A helical minibinder against a DUF503 domain-containing protein

The starting design is an 89-residue minibinder that lays its first and third helices against a DUF503 domain-containing protein from Phycisphaerales.

Target sequence: MVIGVLQFEILIPGAESLKDKRRVIASLKDRLHREHMVSVAEVASQDNPRLARLGLALVATDGKRAGQVLDQISAKLRNIREGQLGDMSRTIIHGDGGDAPEPNPADLDTGLLEQEMQARALRADHS

Starting design: SSLDDRKELRLFRKMARILEEAEELVQEPKDPEVLKEMYEEYLEKLEELYNEFMRIGGGSDYAEVFKVLYAAIKDTLEDRAKRAKKRRR

Co-folded model of the target and the binder:
Amino acid sequence: MVIGVLQFEILIPGAESLKDKRRVIASLKDRLHREHMVSVAEVASQDNPRLARLGLALVATDGKRAGQVLDQISAKLRNIREGQLGDMSRTIIHGDGGDAPEPNPADLDTGLLEQEMQARALRADHS
Amino acid sequence: SSLDDRKELRLFRKMARILEEAEELVQEPKDPEVLKEMYEEYLEKLEELYNEFMRIGGGSDYAEVFKVLYAAIKDTLEDRAKRAKKRRR
């Protein structure tokens, strides 16, 4: 089991109030929920009506599947009508084996998993 | 350092399990009061995980990604709890 995380910005130049922004965000969330098994929330810039910083999370069986779904979502975000896509970054987090069969004793050294987790966290630090 | 990374990875996995279980509940018809209570229980577990993460690694490079994951799951669980009440007619 892996977790895909996507952080992105939506610019809403026509929004004049936080109510306008909330309407745009709600519309986007509804569309993403209909098309993908994802969770979405505004994560920053709550006081700016023209900028939404959003976070999206999904669970997948492996990293290739997570990446494919995130690619599909990224492509849809570039074509949204509700605003303009700004900065975007992704992170894929691998589990320690909780969704896999119990490992053999010879495989109990988890150094590779720790390296992957650490490297991915460092790459995700664009914020 | 690497021991803290393992603890943080375990917290990420526990949050992912909450999300996975919450998605499975969407598939099952249940009594609205039971469904609402189950989503509220998941919210309580999510808050415990968040508090534990902030205690052990709130200043790390993982913190922003963890906060995003938490915010997304929390919003979903809260919305599901609200909709569970309306869905049962």
């Amino acid at each position: 089991m892996v977790i895909g995380v996507l952080q992105f910005e939506i610019l809403i130049p026509g929004a004049e109030s936080l109510k306008d922004k909330r309407r745009v965000i709600a519309s986007l969330k509804d569309r993403l929920h209909r098309e993908h098994m994802v969770s979405v929330a505004e994560v920053a810039s709550q006081d700016n009506p023209r900028l939404a910083r959003l976070g999206l999370a999904l669970v997948a069986t492996d990293g290739k599947r997570a990446g494919q779904v995130l690619d599909q979502i990224s492509a849809k975000l570039r074509n949204i009508r509700e605003g303009q896509l700004g900065d975007m970054s992704r992170t894929i987090i691998h589990g320690d084996g909780g969704d896999a069969p119990e490992p053999n004793p010879a495989d109990l050294d988890t150094g590779l998993l720790e390296q992957e987790m650490q490297a991915r966290a460092l790459r995700a630090d664009h914020s | 350092s690497s021991l803290d990374d393992r603890k943080e990875l375990r917290l990420f996995r526990k949050m992912a399990r909450i999300l996975e279980e919450a998605e499975e509940l969407v598939q099952e018809p249940k009594d609205p009061e039971v469904l609402k209570e189950m989503y509220e229980e998941y919210l309580e577990k999510l808050e415990e995980l968040y508090n534990e993460f902030m205690r052990i690694g709130g200043g790390s490079d993982y913190a922003e990604v963890f906060k995003v994951l938490y915010a997304a799951i929390k919003d979903t669980l809260e919305d599901r709890a609200k909709r569970a009440k309306k869905r049962r007619r």

On helix 1, binder residues F12, A16 and L19 cover a nonpolar surface that includes the target's I3, V59 and I93. On helix 3, V65, V68 and L69 rest on the target's strands, T76 hydrogen bonds to target S39, and D75 forms a salt bridge with target K29. All structures and effects on binding described here come from a predictive model, and none has been measured. Each variant is built from, and compared with, the best design so far, called the incumbent.

The first variant combines E23→H on helix 1 with E64→N on helix 3, and is more likely to bind, by the model. Where the glutamate touched only target M37, the histidine reaches V38 too. N64 hydrogen bonds to target Q7, whereas E64 had no lasting partner. Either substitution could account for the gain, and both are kept.

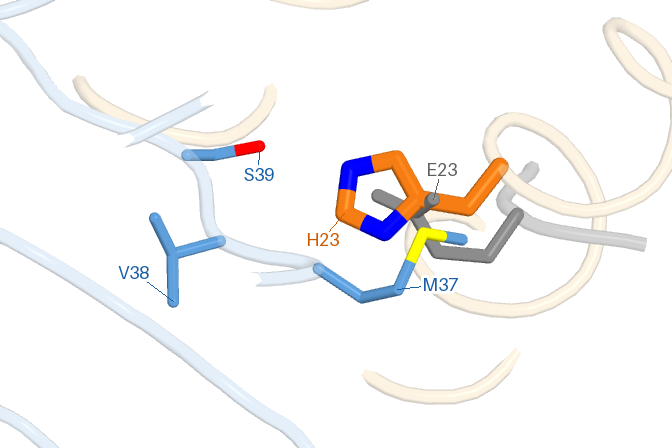
E23→H beside target M37, V38 and S39, with the old side chain gray, the new one orange and target residues blue. Only one of the repeated predictions is pictured each time, with dashes for its possible hydrogen bonds; the text counts only contacts that most of the models share.

Substituting F12→Y and A16→L, a turn apart on helix 1, is predicted to diminish binding sharply. F12 lay against target I3 and I93, and A16 against M1 and I3, but the variant cannot be placed reliably on the target. A buried hydroxyl or the leucine's bulk might be responsible. Both substitutions are dropped.

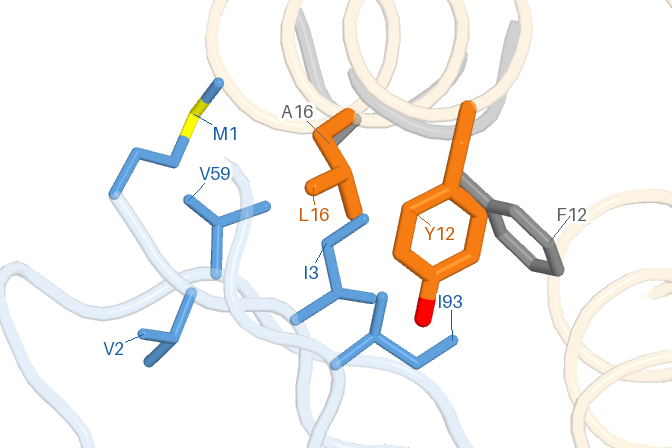
F12→Y and A16→L laid onto the earlier pose, near target M1, I3, V59 and I93.

R13→P, on helix 1, is favored by the calculation. The arginine hydrogen bonded to the backbone of G95 in a target loop. Proline gives up that bond but still touches G95, and the binder resettles with its L9 against target P101. Proline usually strains a helix, but here a compact ring may suit the glycine-rich loop. P13 joins the incumbent.

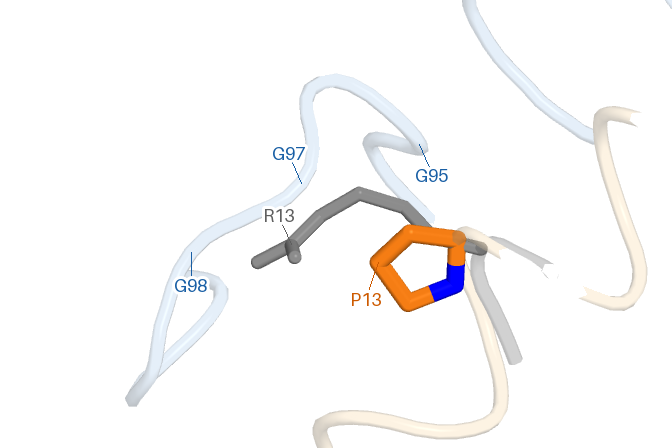
R13→P near target G95, G97 and G98, with the old binder laid onto the new pose.

With F12→M, the design underperforms in silico by a wide margin. Methionine touches target I93 as phenylalanine did, but the pose moves and binder L9 leaves target P101. A flexible chain probably supports this patch less well than a rigid, wholly nonpolar ring. F12 stays.

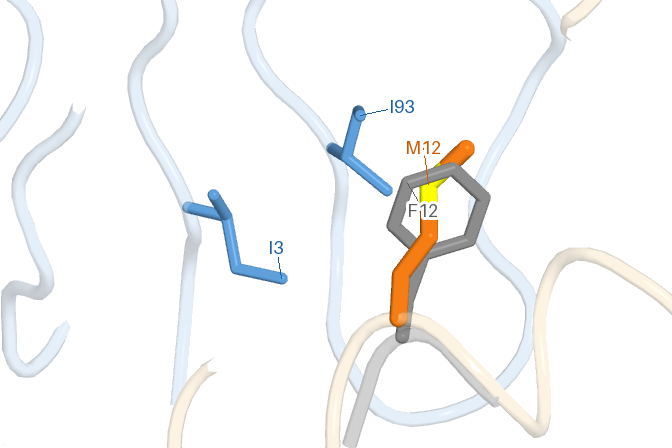
F12→M near target I3 and I93, with the old binder laid onto the new pose.

Pairing L9→V on helix 1 with L69→F on helix 3 makes the design much less likely to bind, by the model. The shorter valine loses target P101 and only grazes G97, while F69 adds target A57 to the leucine's contact with I3. Hydrogen bonds from binder H23 to target S39 and binder N64 to target Q7 disappear. The ring may wedge the surfaces out of register, though the valine could also be at fault. Neither is retained.

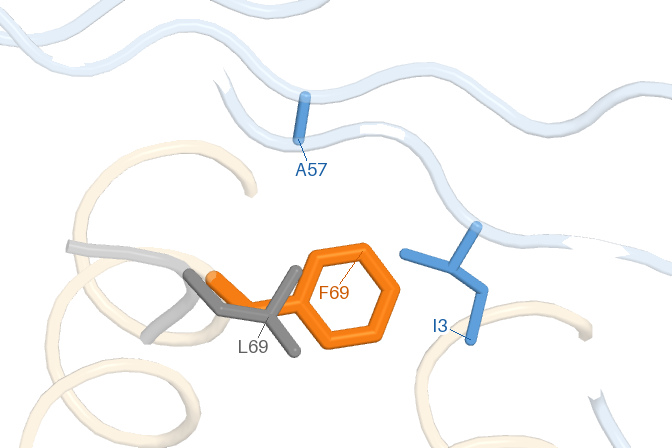
L69→F beside target I3 and A57.

T76→S, on helix 3, is disfavored by the calculation. Serine remains against target S39 but loses the threonine's hydrogen bond to it. Threonine's methyl group may help hold the hydroxyl in position, and T76 remains.

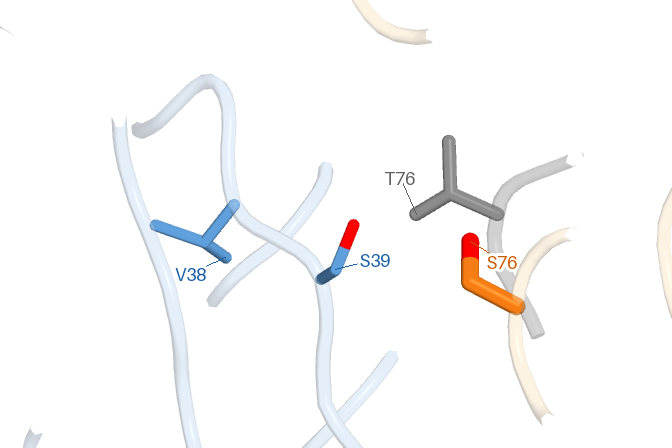
T76→S beside target V38 and S39.

Three helix 1 substitutions, P13→A, E20→M and H23→Q, together are predicted to diminish binding greatly. Position 13 trades target G95 for D96, and M20 touches target M1 and V59 just as the glutamate did. Q23 keeps target M37 but loses the histidine's contact with V38 and its hydrogen bond to S39. Binder L9 also leaves target P101. The losses at position 23 are a plausible cause, though not an isolated one, and all three are discarded.

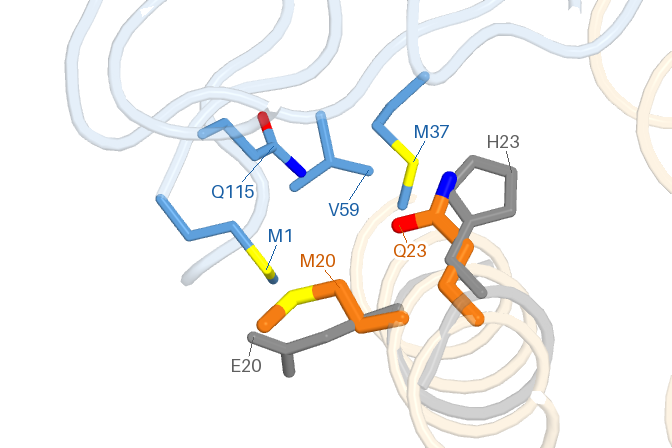
E20→M and H23→Q near target M1, M37 and V59, with the old binder laid onto the new pose.

L19→H, also on helix 1, is predicted to boost binding. Leucine lay against target A57, L58 and V59. Histidine keeps V59, reaches V38 and S39, and hydrogen bonds to both S39 and the backbone of M37. As the pose adjusts, binder H23 bonds to the backbone of target V38 and binder A72 meets V40, although the L9 contact with target P101 and the T76 bond to S39 are lost. This edge of the sheet appears to reward a side chain that can both pack and satisfy polar groups. H19 is carried forward.

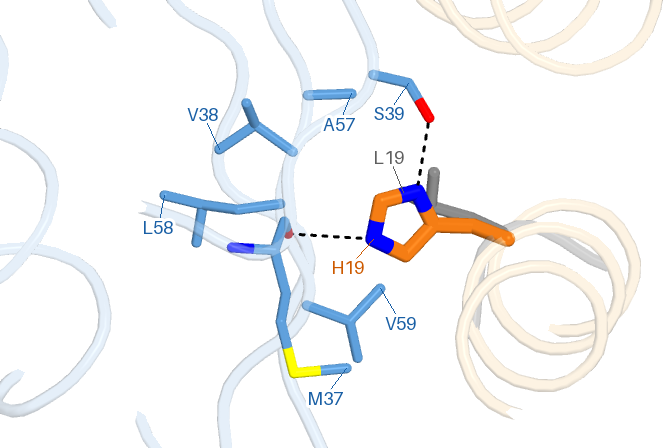
L19→H among target M37, V38, S39 and V59, with the old binder laid onto the new pose.

D75→S, on helix 3, leaves predicted binding about the same. The salt bridge to target K29 becomes a hydrogen bond, and contact with target A41 persists. Binder D79 takes up a salt bridge with K29, which probably compensates. The incumbent keeps D75.

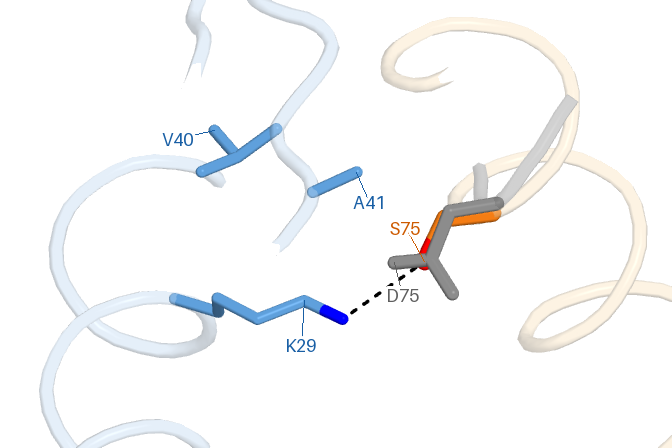
D75→S beside target K29, V40 and A41.

When E8→W on helix 1 accompanies D75→S, the variant underperforms in silico. S75 and D79 engage target K29 as they did with the serine alone, and neither residue at position 8 makes lasting contact with the target. Since D75→S by itself was neutral, the tryptophan is the likely cause, though the contacts do not show why. The pair is set aside.

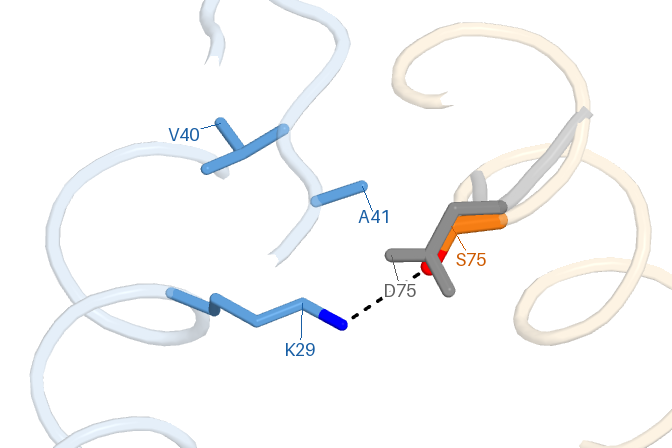
D75→S in the double variant, with target K29, V40 and A41.

The single substitution H23→V is strongly disfavored by the calculation. Valine touches target M37 but loses both the packing against V38 and the hydrogen bond to its backbone. Glutamate and glutamine here also reached only M37, suggesting that histidine's combination of a flat ring and polar nitrogens is what fits. H23 is retained.

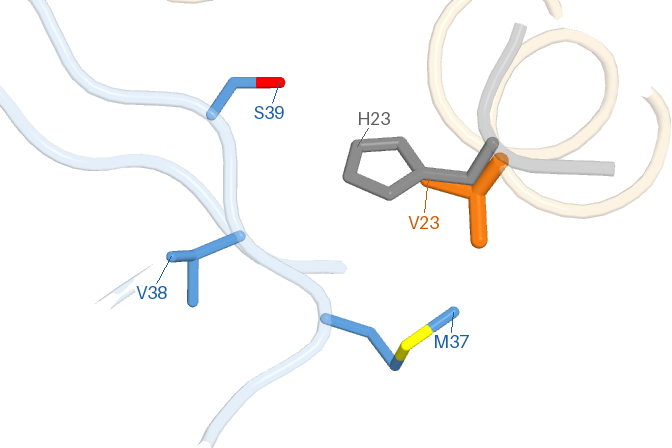
H23→V beside target M37, V38 and S39.

T76→S, now tried with H19 present, is less likely to bind, by the model. In this incumbent the threonine rests on target S39 and hydrogen bonds to the backbone of V40. Serine preserves only the S39 contact. It has thus lost a hydrogen bond in both settings, which supports the idea that threonine's branch orients its hydroxyl. T76 stays.

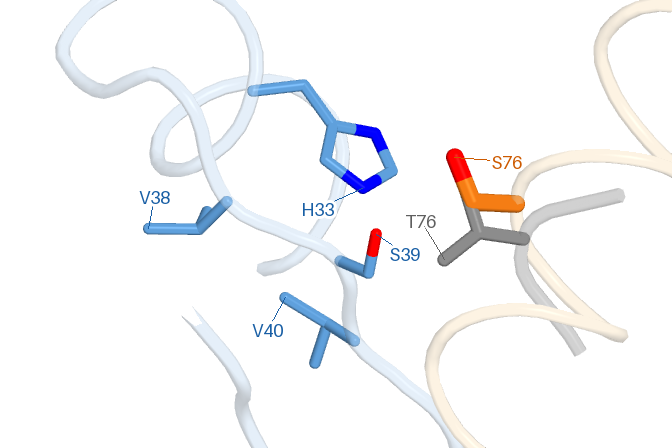
T76→S near target H33, V38, S39 and V40.

For Y70→S on helix 3, the calculation shows little change. Neither side chain holds a contact with the target, so the ring seems to contribute little to recognition. Y70 is left in place.

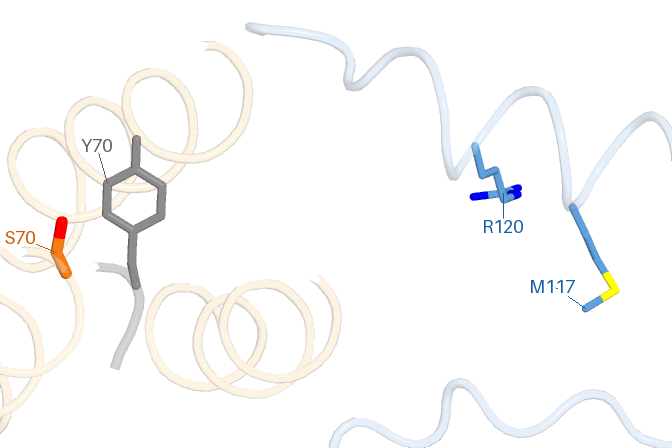
Y70→S with target M117 and R120.

A71→L, at the neighbouring position, performs on a par with the incumbent in silico. Alanine only brushed target A41 and V43, whereas leucine packs against V43 and L113, and binder D75 gains a salt bridge to target R120. There appears to be room for the larger group, but the added contacts bring no predicted advantage, and it is not adopted.

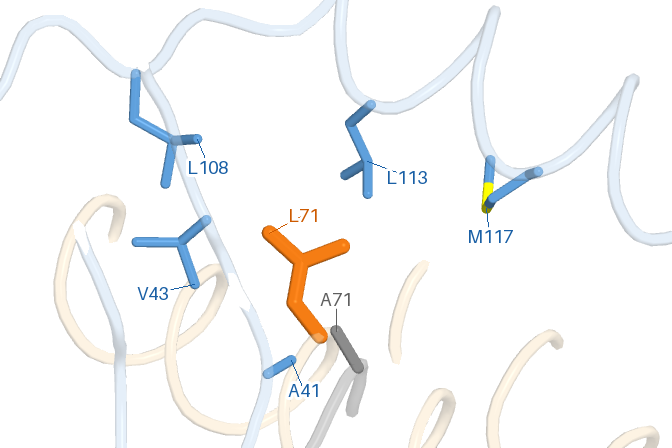
A71→L among target A41, V43, L108 and L113.

A variant carrying R6→K in the N-terminal loop and A72→P in helix 3 is far less likely to bind, by the model. R6 only skimmed target D99, while A72 sat against target S39 and V40. No dependable pose emerges for the variant. Proline in the middle of this contact helix is the likelier culprit, since it removes a backbone hydrogen bond, but the two substitutions are not tested apart. Both are rejected.

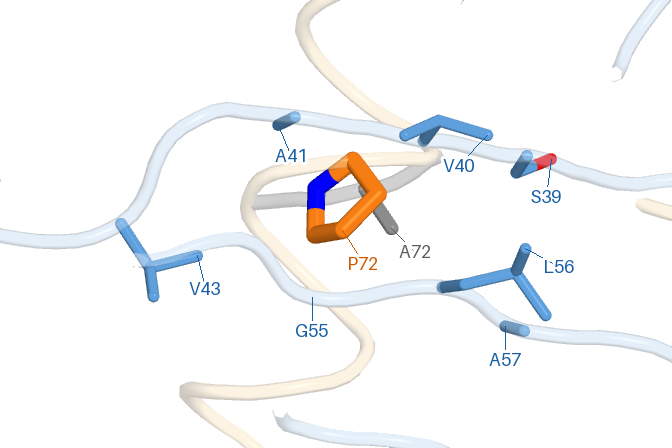
A72→P laid onto the earlier pose, near target S39, V40 and A41.

Combining E20→L and Q27→R on helix 1 with L69→I on helix 3 is predicted to boost binding. L20 keeps the glutamate's contact with target V59, now without a charge beside that nonpolar group. R27 grazes target M37, where glutamine had no regular contact. I69 extends from target I3 to V5 and A57, while binder V68 lets go of V5. Isoleucine may fill this space without the bulk of phenylalanine, although the credit cannot be divided. All three are kept.

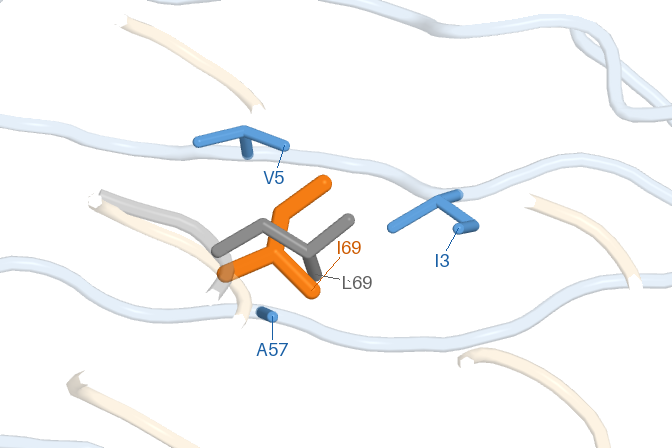
L69→I against target I3, V5 and A57.

This last variant is the best overall. It carries R13→P, L19→H, E20→L, E23→H, Q27→R, E64→N and L69→I, has a confidently modelled interface, and is far more likely to bind than the starting design, by the model.

Final design: SSLDDRKELRLFPKMARIHLEAHELVREPKDPEVLKEMYEEYLEKLEELYNEFMRIGGGSDYANVFKVIYAAIKDTLEDRAKRAKKRRR

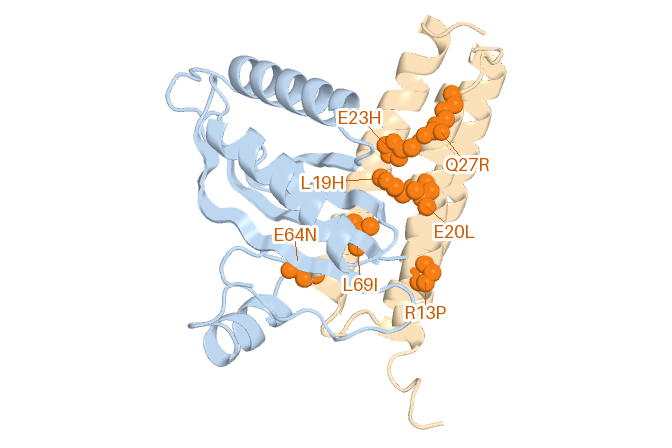
The final complex, with the target pale blue, the binder pale orange and side chains that differ from the start as orange spheres.

The predictions favor a binder that covers the target's I3, V5, A57, V59 and I93 with closely fitted nonpolar side chains: phenylalanine at binder position 12 and aliphatic groups at 16, 20, 65 and 69. Along the target's M37 to V40, they favor hydrogen bonding combined with packing, supplied by histidines at binder positions 19 and 23 and threonine at 76. Proline suits position 13, against the target's glycine-rich loop. Target K29 is served about equally by an aspartate at 75 or by a serine there with D79 assisting, and size matters little at 70 and 71 in the variants tried. The calculations argue against methionine at 12, valine at 23, serine at 76 and probably tryptophan at 8. Less certainly, since these came with other substitutions, they also caution against tyrosine at 12, added bulk at 16, an aromatic ring at 69 and proline at 72.